# Tuning a minibinder against a zinc-ribbon protein

The target is a zinc-ribbon domain-containing protein from Planctomycetales, and its partner is a 64-residue minibinder. All structures and binding effects described here are inferred by computation, not observed in experiments.

Target sequence: MRITEVQVNLCEGGEDRLRAYCAIVIDNEFVVHNIRIIEKAGGLLIAMPSRKLTVKCRHCRMKNPIDAKFCMNCGHECDRSDTTRQGETKIHFDVAHPINPVCRQMIETAVLDAYRGESGQVAEKAVG

Starting binder: SSLEEAFLDEFSAASGKKQKKVAKKWIDLLDKQGGNTYDHNLAYARAFDFYQDAEENPEDWEDD

The two are predicted to dock like this:
């Protein structure tokens, strides 16, 4: 597996910790979107994309956990035919993530290198 | 188990606006602790994901 392209969309500065949205292209064949670069105390981290698992009530449109039997707002029965509760943490899932440390480091290195190149070009223009 | 599991347990026990507060609490706590282990960064990313979703979609996180 080779990362053949990294796309970096810098976030404009502000109070939040989000610095960029990124995508990686694998072997010129596959793309993973919505990778985020977050600046925390002590450095940058890479967040892989994930989704929160919720369902909207057909009657009142309130979001409920995907395993809810009845809507928390209106009491109407929720549609749970497509899922059963399988674990205590089934309120989200990763859309994509590395499954071993070598792959994780390869992705992190490629994404951070591209981010520093992109942010460095902006900084050089501002100073230059 | 891991810091991510501890976060998810507390987060899942709360509801509505309290969940946003739990996510923010964990972000601030993890910032104060510091560190760069995989466990720390995974918990941080997870809390940030939920906090960002709550910032972007406030109506989805309101209490009754």
């Amino acid at each position: 597996m080779r990362i053949t392209e990294v796309q970096v969309n810098l976030c404009e500065g502000g109070e939040d910790r989000l610095r960029a949205y990124c995508a990686i292209v694998i072997d010129n064949e596959f793309v993973v979107h919505n990778i985020r670069i977050i600046e925390k105390a002590g450095g940058l981290l890479i967040a892989m994309p994930s989704r929160k698992l919720t369902v909207k009530c057909r009657h009142c449109r309130m979001k409920n956990p995907i395993d809810a039997k009845f809507c928390m707002n209106c009491g109407h029965e929720c549609d749970r035919s497509d899922t059963t509760r399988q674990g205590e943490t089934k309120i989200h899932f990763d859309v994509a993530h590395p499954i071993n440390p070598v792959c994780r480091q390869m992705i992190e290195t490629a994404v951070l290198d591209a981010y520093r190149g992109e942010s460095g070009q902006v900084a050089e223009k501002a100073v230059g | 188990s891991s810091l991510e599991e501890a976060f998810l347990d507390e987060f899942s026990a709360a509801s509505g606006k309290k969940q946003k507060k739990v996510a923010k609490k964990w972000i601030d706590l993890l910032d104060k602790q510091g560190g760069n282990t995989y466990d720390h960064n995974l918990a941080y990313a997870r809390a940030f994901d939920f906090y960002q979703d709550a910032e972007e979609n406030p109506e989805d996180w309101e209490d009754d």

The binder has three helices, and the third supplies most of the interface. Its Tyr44 and Phe48 cover a hydrophobic patch formed by the target's Leu18, Ile38 and Leu45, while Arg46 and Asp49 pair with target Asp94 and Arg36, respectively. From helix 2, Asp28 and Asp31 form salt bridges with target Arg17.

Each step makes one or more swaps in the running best. Residues belong to the binder unless identified as the target's.

## Step 1: F11Y and D49N

Together, F11Y and D49N score far above the start and become the running best. The binder shifts, and position 11 in helix 1 leaves target Ile91 to hydrogen-bond with target His92. In helix 3, Asn49 replaces the salt bridge to target Arg36 with a hydrogen bond, touches target Ala47 and bonds to the backbone of target Met48. An amide both donates and accepts hydrogen bonds, which may suit this spot, though either swap could drive the gain.

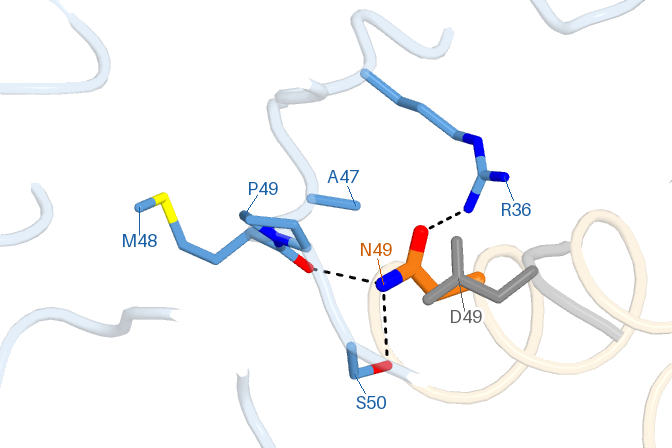
D49N, with the old side chain in gray, the new in orange, and target residues including Arg36, Met48 and Ser50 in blue. The close-ups each come from a single predicted structure, whose polar contacts are dashed; a bond that most other predictions lack is treated as absent in the text.

## Step 2: E5A and F50V

The pair E5A and F50V ranks worse than the running best. Position 5 in helix 1 has no lasting target contact either way. In helix 3, valine still meets target His92 as phenylalanine did, but Tyr11 loses its hydrogen bond to that histidine.

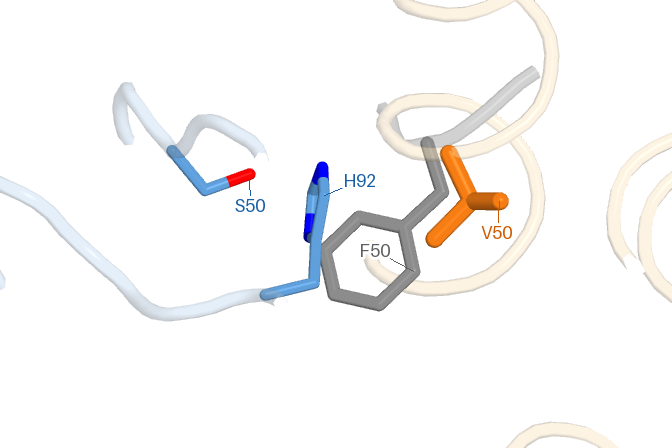
F50V beside target Ser50 and His92.

## Step 3: F50V

On its own, F50V is also disfavored by the calculation, so the decline does not require E5A. Tyr11 again loses its bond to target His92, and Tyr38 leaves target Pro101. The larger ring may help organize the surroundings of the histidine in this version of the binder.

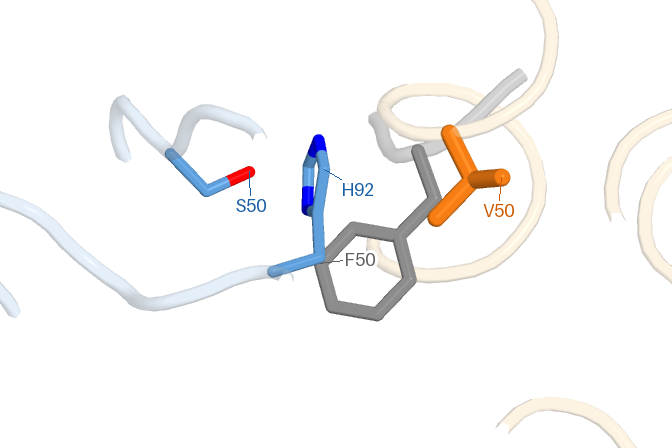
The single swap F50V, with target Ser50 and His92.

## Step 4: N36W and Q52D

Combining N36W with Q52D gives a far poorer predicted binder. In the loop before helix 3, tryptophan trades a hydrogen bond with target Lys40 for broad contact from there to target Leu45, and the binder moves. Where Gln52 rested against target Arg36, Asp52 sits near target Glu15. Repulsion between those acids is a plausible cost, but the swaps are not separated.

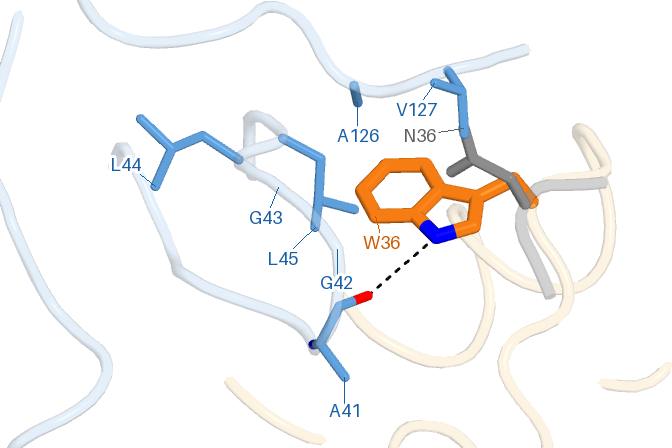
N36W alongside the target stretch from Ala41 to Leu45.

## Step 5: F50L and E56I

F50L with E56I scores below the running best. The binder repositions, and residue 50 moves from target His92 to target Lys52. In helix 3, Glu56 had a hydrogen bond to target Tyr21 and a salt bridge to target Arg36. Isoleucine's hydrocarbon side chain can form neither.

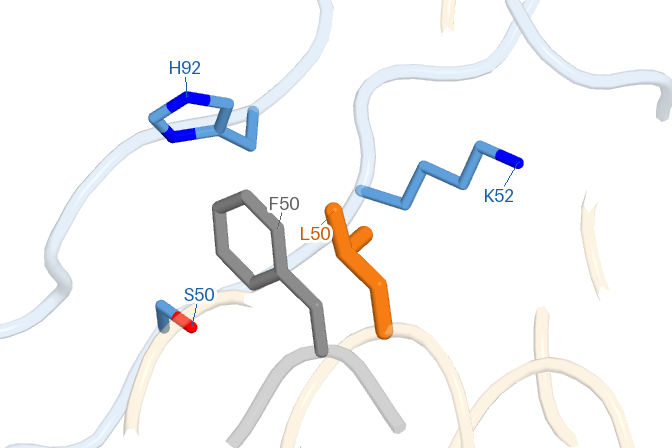
F50L among target Ser50, Lys52 and His92.

## Step 6: E4Y, Q19N, F50V and Q52M

The set E4Y, Q19N, F50V and Q52M is predicted to be beneficial, and all four are carried forward. Tyr4 finds no stable partner, Asn19 drops glutamine's hydrogen bond to target Lys52, and Val50 stays against target His92.

Met52 keeps glutamine's contact with target Arg36 and adds target Glu15. A flexible, uncharged chain can lie along the carbon portions of both, making it a candidate for the gain, though an unproven one. Notice that a swap disfavored alone, F50V, can belong to a favored set.

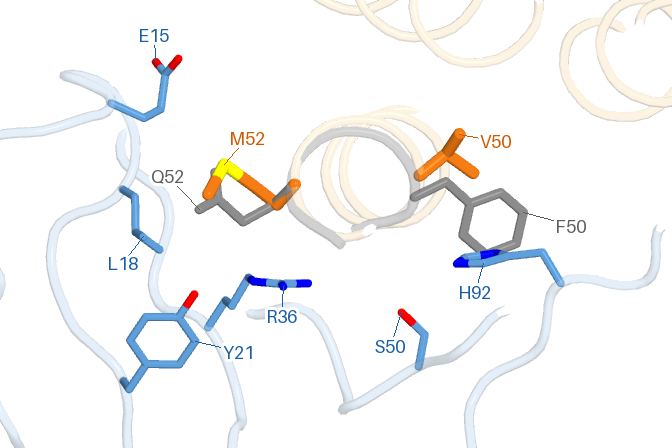
Q52M and F50V, with target residues including Glu15, Arg36 and His92.

## Step 7: D31S, Y38A, E56R and D64L

The calculation disfavors D31S, Y38A, E56R and D64L as a group. The binder shifts, and Ser31 offers target Arg17 a hydrogen bond in place of a salt bridge. Ala38 loses the ring's contacts with target Pro101 and Arg104. Reversing the charge at 56 gives up target Tyr21 and Arg36, while the terminal residue leaves target Ala68 and only grazes target Arg51.

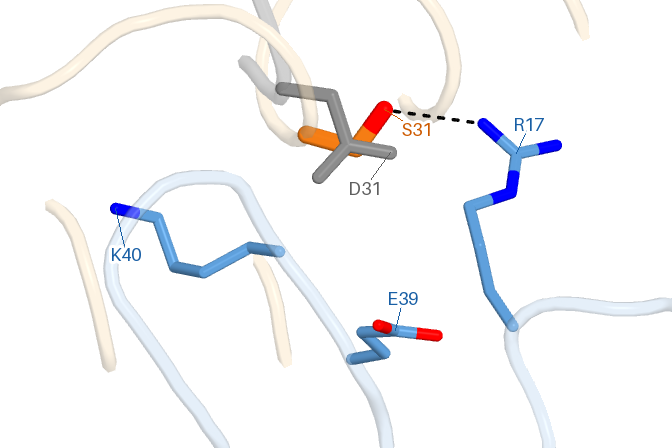
D31S near target Arg17, Glu39 and Lys40, with the old binder superimposed on the new pose.

## Step 8: N41D and E62W

With N41D and E62W, the design ranks worse. In helix 3, Asp41 turns a hydrogen bond with target Lys40 into a salt bridge, and in the tail Trp62 touches target Met72 as glutamate did. These local contacts do not explain the decline, although Tyr11 and Asn36 lose bonds to the target backbone.

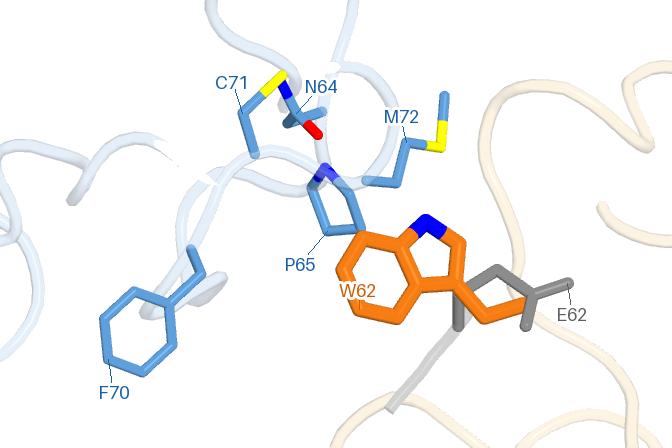
E62W near target Pro65, Phe70 and Met72.

## Step 9: L42R

L42R is favored by the calculation and joins the running best. Leu42 in helix 3 only brushed target Arg104, and arginine makes no persistent contact, so the reason is unclear. The benefit may be indirect: Arg46 regains a salt bridge to target Asp94 that was lost in step 6, and Asp64 bonds to the backbone of target Phe70.

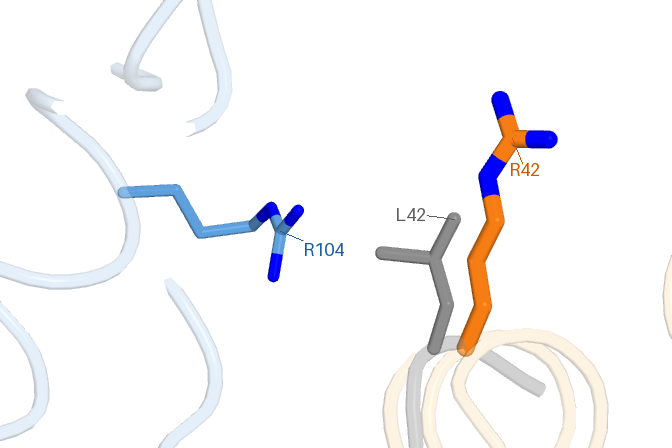
L42R shown with target Arg104.

## Step 10: N41M, F48L, E59W and E62M

N41M, F48L, E59W and E62M together score far below the running best. The variant cannot be placed reliably on the target, so only the old contacts offer clues. Phe48 nestled among target Glu15, Arg17, Leu18, Arg36 and Ile38, and Asn41 bonded to target Lys40, whereas the two tail glutamates were more peripheral. Losing the aromatic ring is a reasonable suspect, but it is not tested alone.

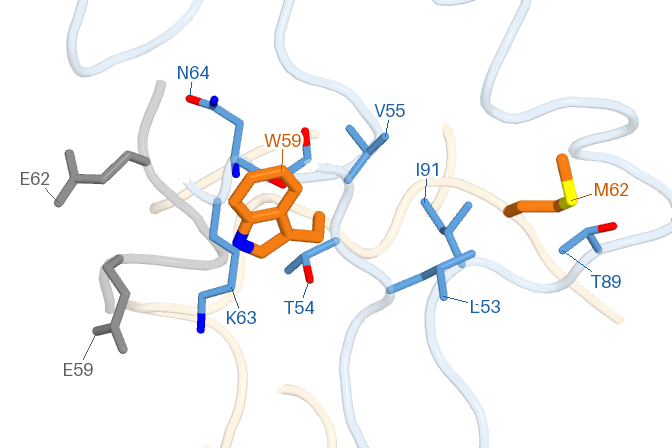
E59W and E62M overlaid on the earlier pose, near target Thr54, Lys63 and Pro65.

## Step 11: N49A

N49A is predicted to be strongly deleterious. Asn49 hydrogen-bonded to the target's Arg36, Ser50 and Met48 backbone, while alanine hardly reaches the surface. Nearby, Met52 and Asp53 lose their interactions with target Arg36. This single swap suggests that the amide holds a wider network together.

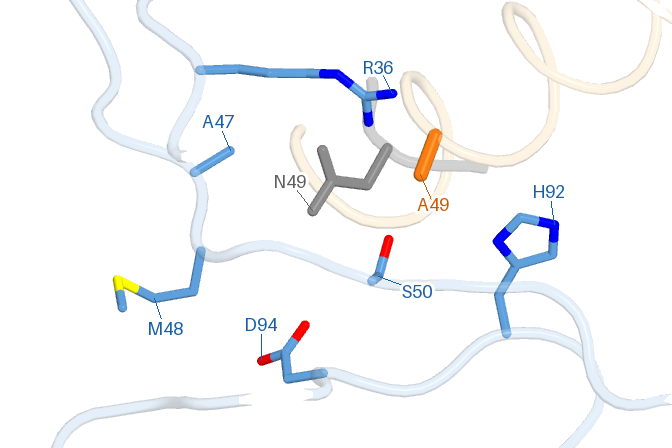
N49A facing target Arg36, Met48, Ser50 and His92.

## Step 12: A45I, M52Y, D53S and E56Y

A45I, M52Y, D53S and E56Y, all in helix 3, jointly rank far worse. No dependable binding arrangement emerges. Previously, Ala45 sat against target Ala47, and Met52, Asp53 and Glu56 all engaged target Arg36. Added bulk, the removal of acids around that arginine, or both could be responsible.

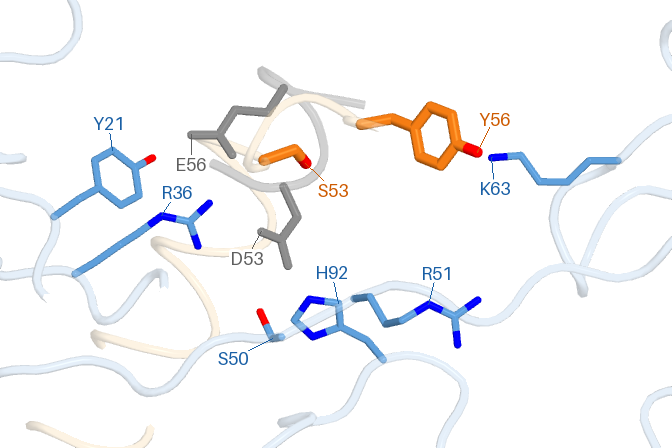
E56Y and D53S overlaid on the earlier pose, with target Tyr21, Arg36, Ser50 and His92.

## Step 13: M52N

M52N alone yields a far poorer predicted binder, whose position on the target is uncertain. Methionine spanned target Glu15 and Arg36, and the original glutamine also reached that arginine. Since glutamine carries an amide too, asparagine's shorter reach seems a likelier problem than polarity alone.

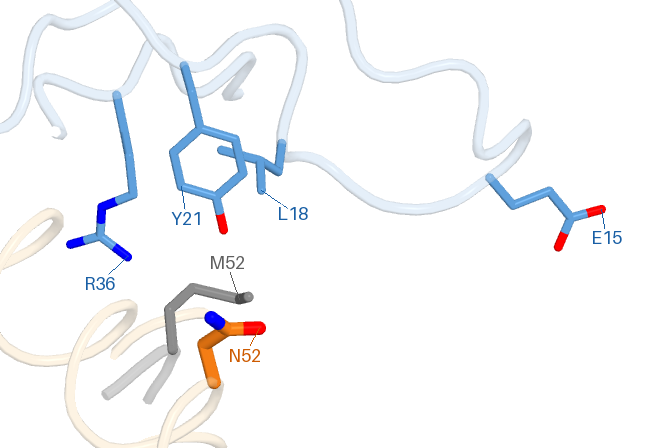
M52N amid target Glu15, Leu18, Tyr21 and Arg36.

## Step 14: Y11D and N41D

Y11D plus N41D is heavily disfavored by the calculation. Asp11 retains contact with target Ile91 and bonds to target His92, while Asp41 again pairs with target Lys40, so the new contacts offer little explanation. Elsewhere, Asn49 and Asp53 loosen their hold on target Ser50. The cost of stripping water from the added charges may also contribute.

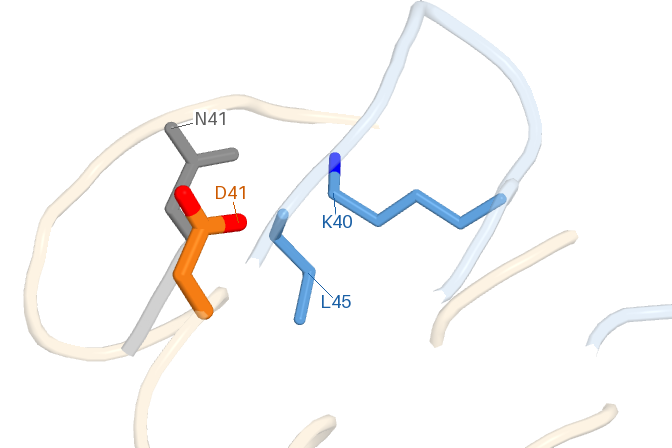
N41D next to target Lys40 and Leu45.

## Step 15: S15F

S15F ranks far worse than the running best. In the loop after helix 1, serine only skimmed target Asp67, whereas phenylalanine leans on target Lys69. Meanwhile, Asp53 loses its bond to target Ser50 and Asp60 leaves target Thr54, suggesting that accommodating the ring disturbs other parts of the interface.

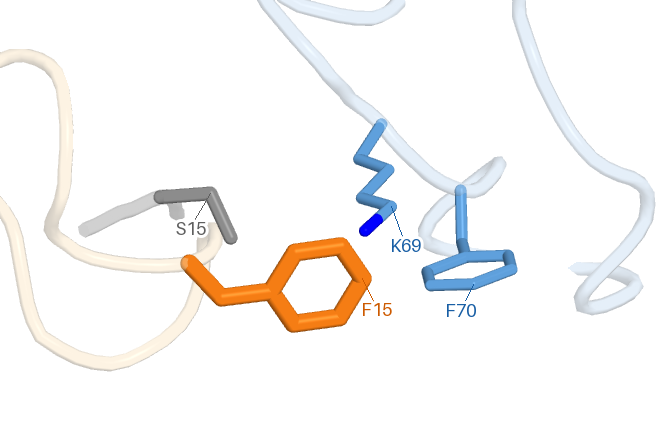
S15F by target Lys69 and Phe70, with the old binder superimposed on the new pose.

## Step 16: S15N

S15N scores below the running best. Asparagine loses serine's light touch on target Asp67 without finding another partner, and Arg46 and Asp64 lose bonds to the backbones of target His92 and Lys69, respectively. Both replacements tried at 15 are larger than serine, so this loop may prefer a small residue.

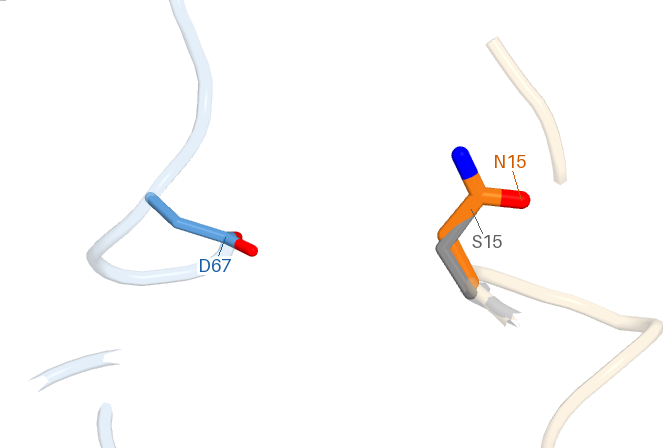
S15N shown with target Asp67.

## The final design and what the target wants

The overall best is the design from step 9, which carries E4Y, F11Y, Q19N, L42R, D49N, F50V and Q52M. It scores far above the start, and its interface is predicted with confidence.

Final binder: SSLYEAFLDEYSAASGKKNKKVAKKWIDLLDKQGGNTYDHNRAYARAFNVYMDAEENPEDWEDD

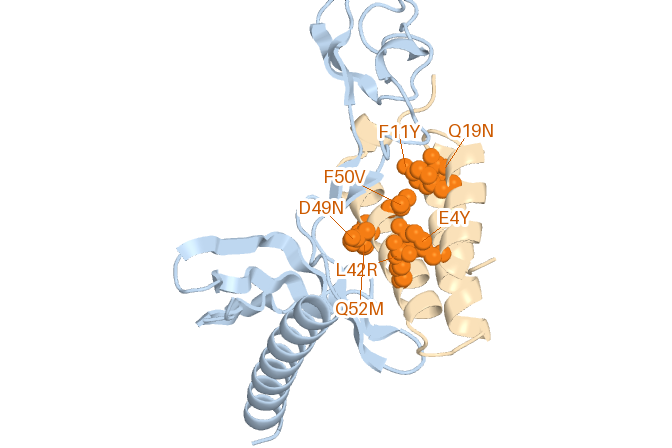
The final complex, with the target in pale blue, the binder in pale orange and side chains that differ from the start as orange spheres.

The predictions favor a helix 3 that surrounds target Arg36 with complementary side chains. Single swaps give the clearest support to a hydrogen-bonding amide at 49 and a long, flexible residue such as methionine at 52. Acids at 53 and 56 complete the cluster, although they are tested only in combinations.

The modelled interface also rests on aromatic Tyr44 and Phe48 over the target's hydrophobic patch, Asp28 and Asp31 at target Arg17, neutral Asn36 and Asn41 at target Lys40, and Arg46 at target His92 and Asp94. Around the edges, the predictions favor small serine at 15 and arginine over leucine at 42, with weaker evidence for tyrosine at 11.

They disfavor shortening 49 or 52 and enlarging 15, as well as every combination tried that removes Glu56 or puts an acid at 41. A new salt bridge or a larger contact does not by itself improve predicted binding, so each swap is best judged by what happens across the whole interface.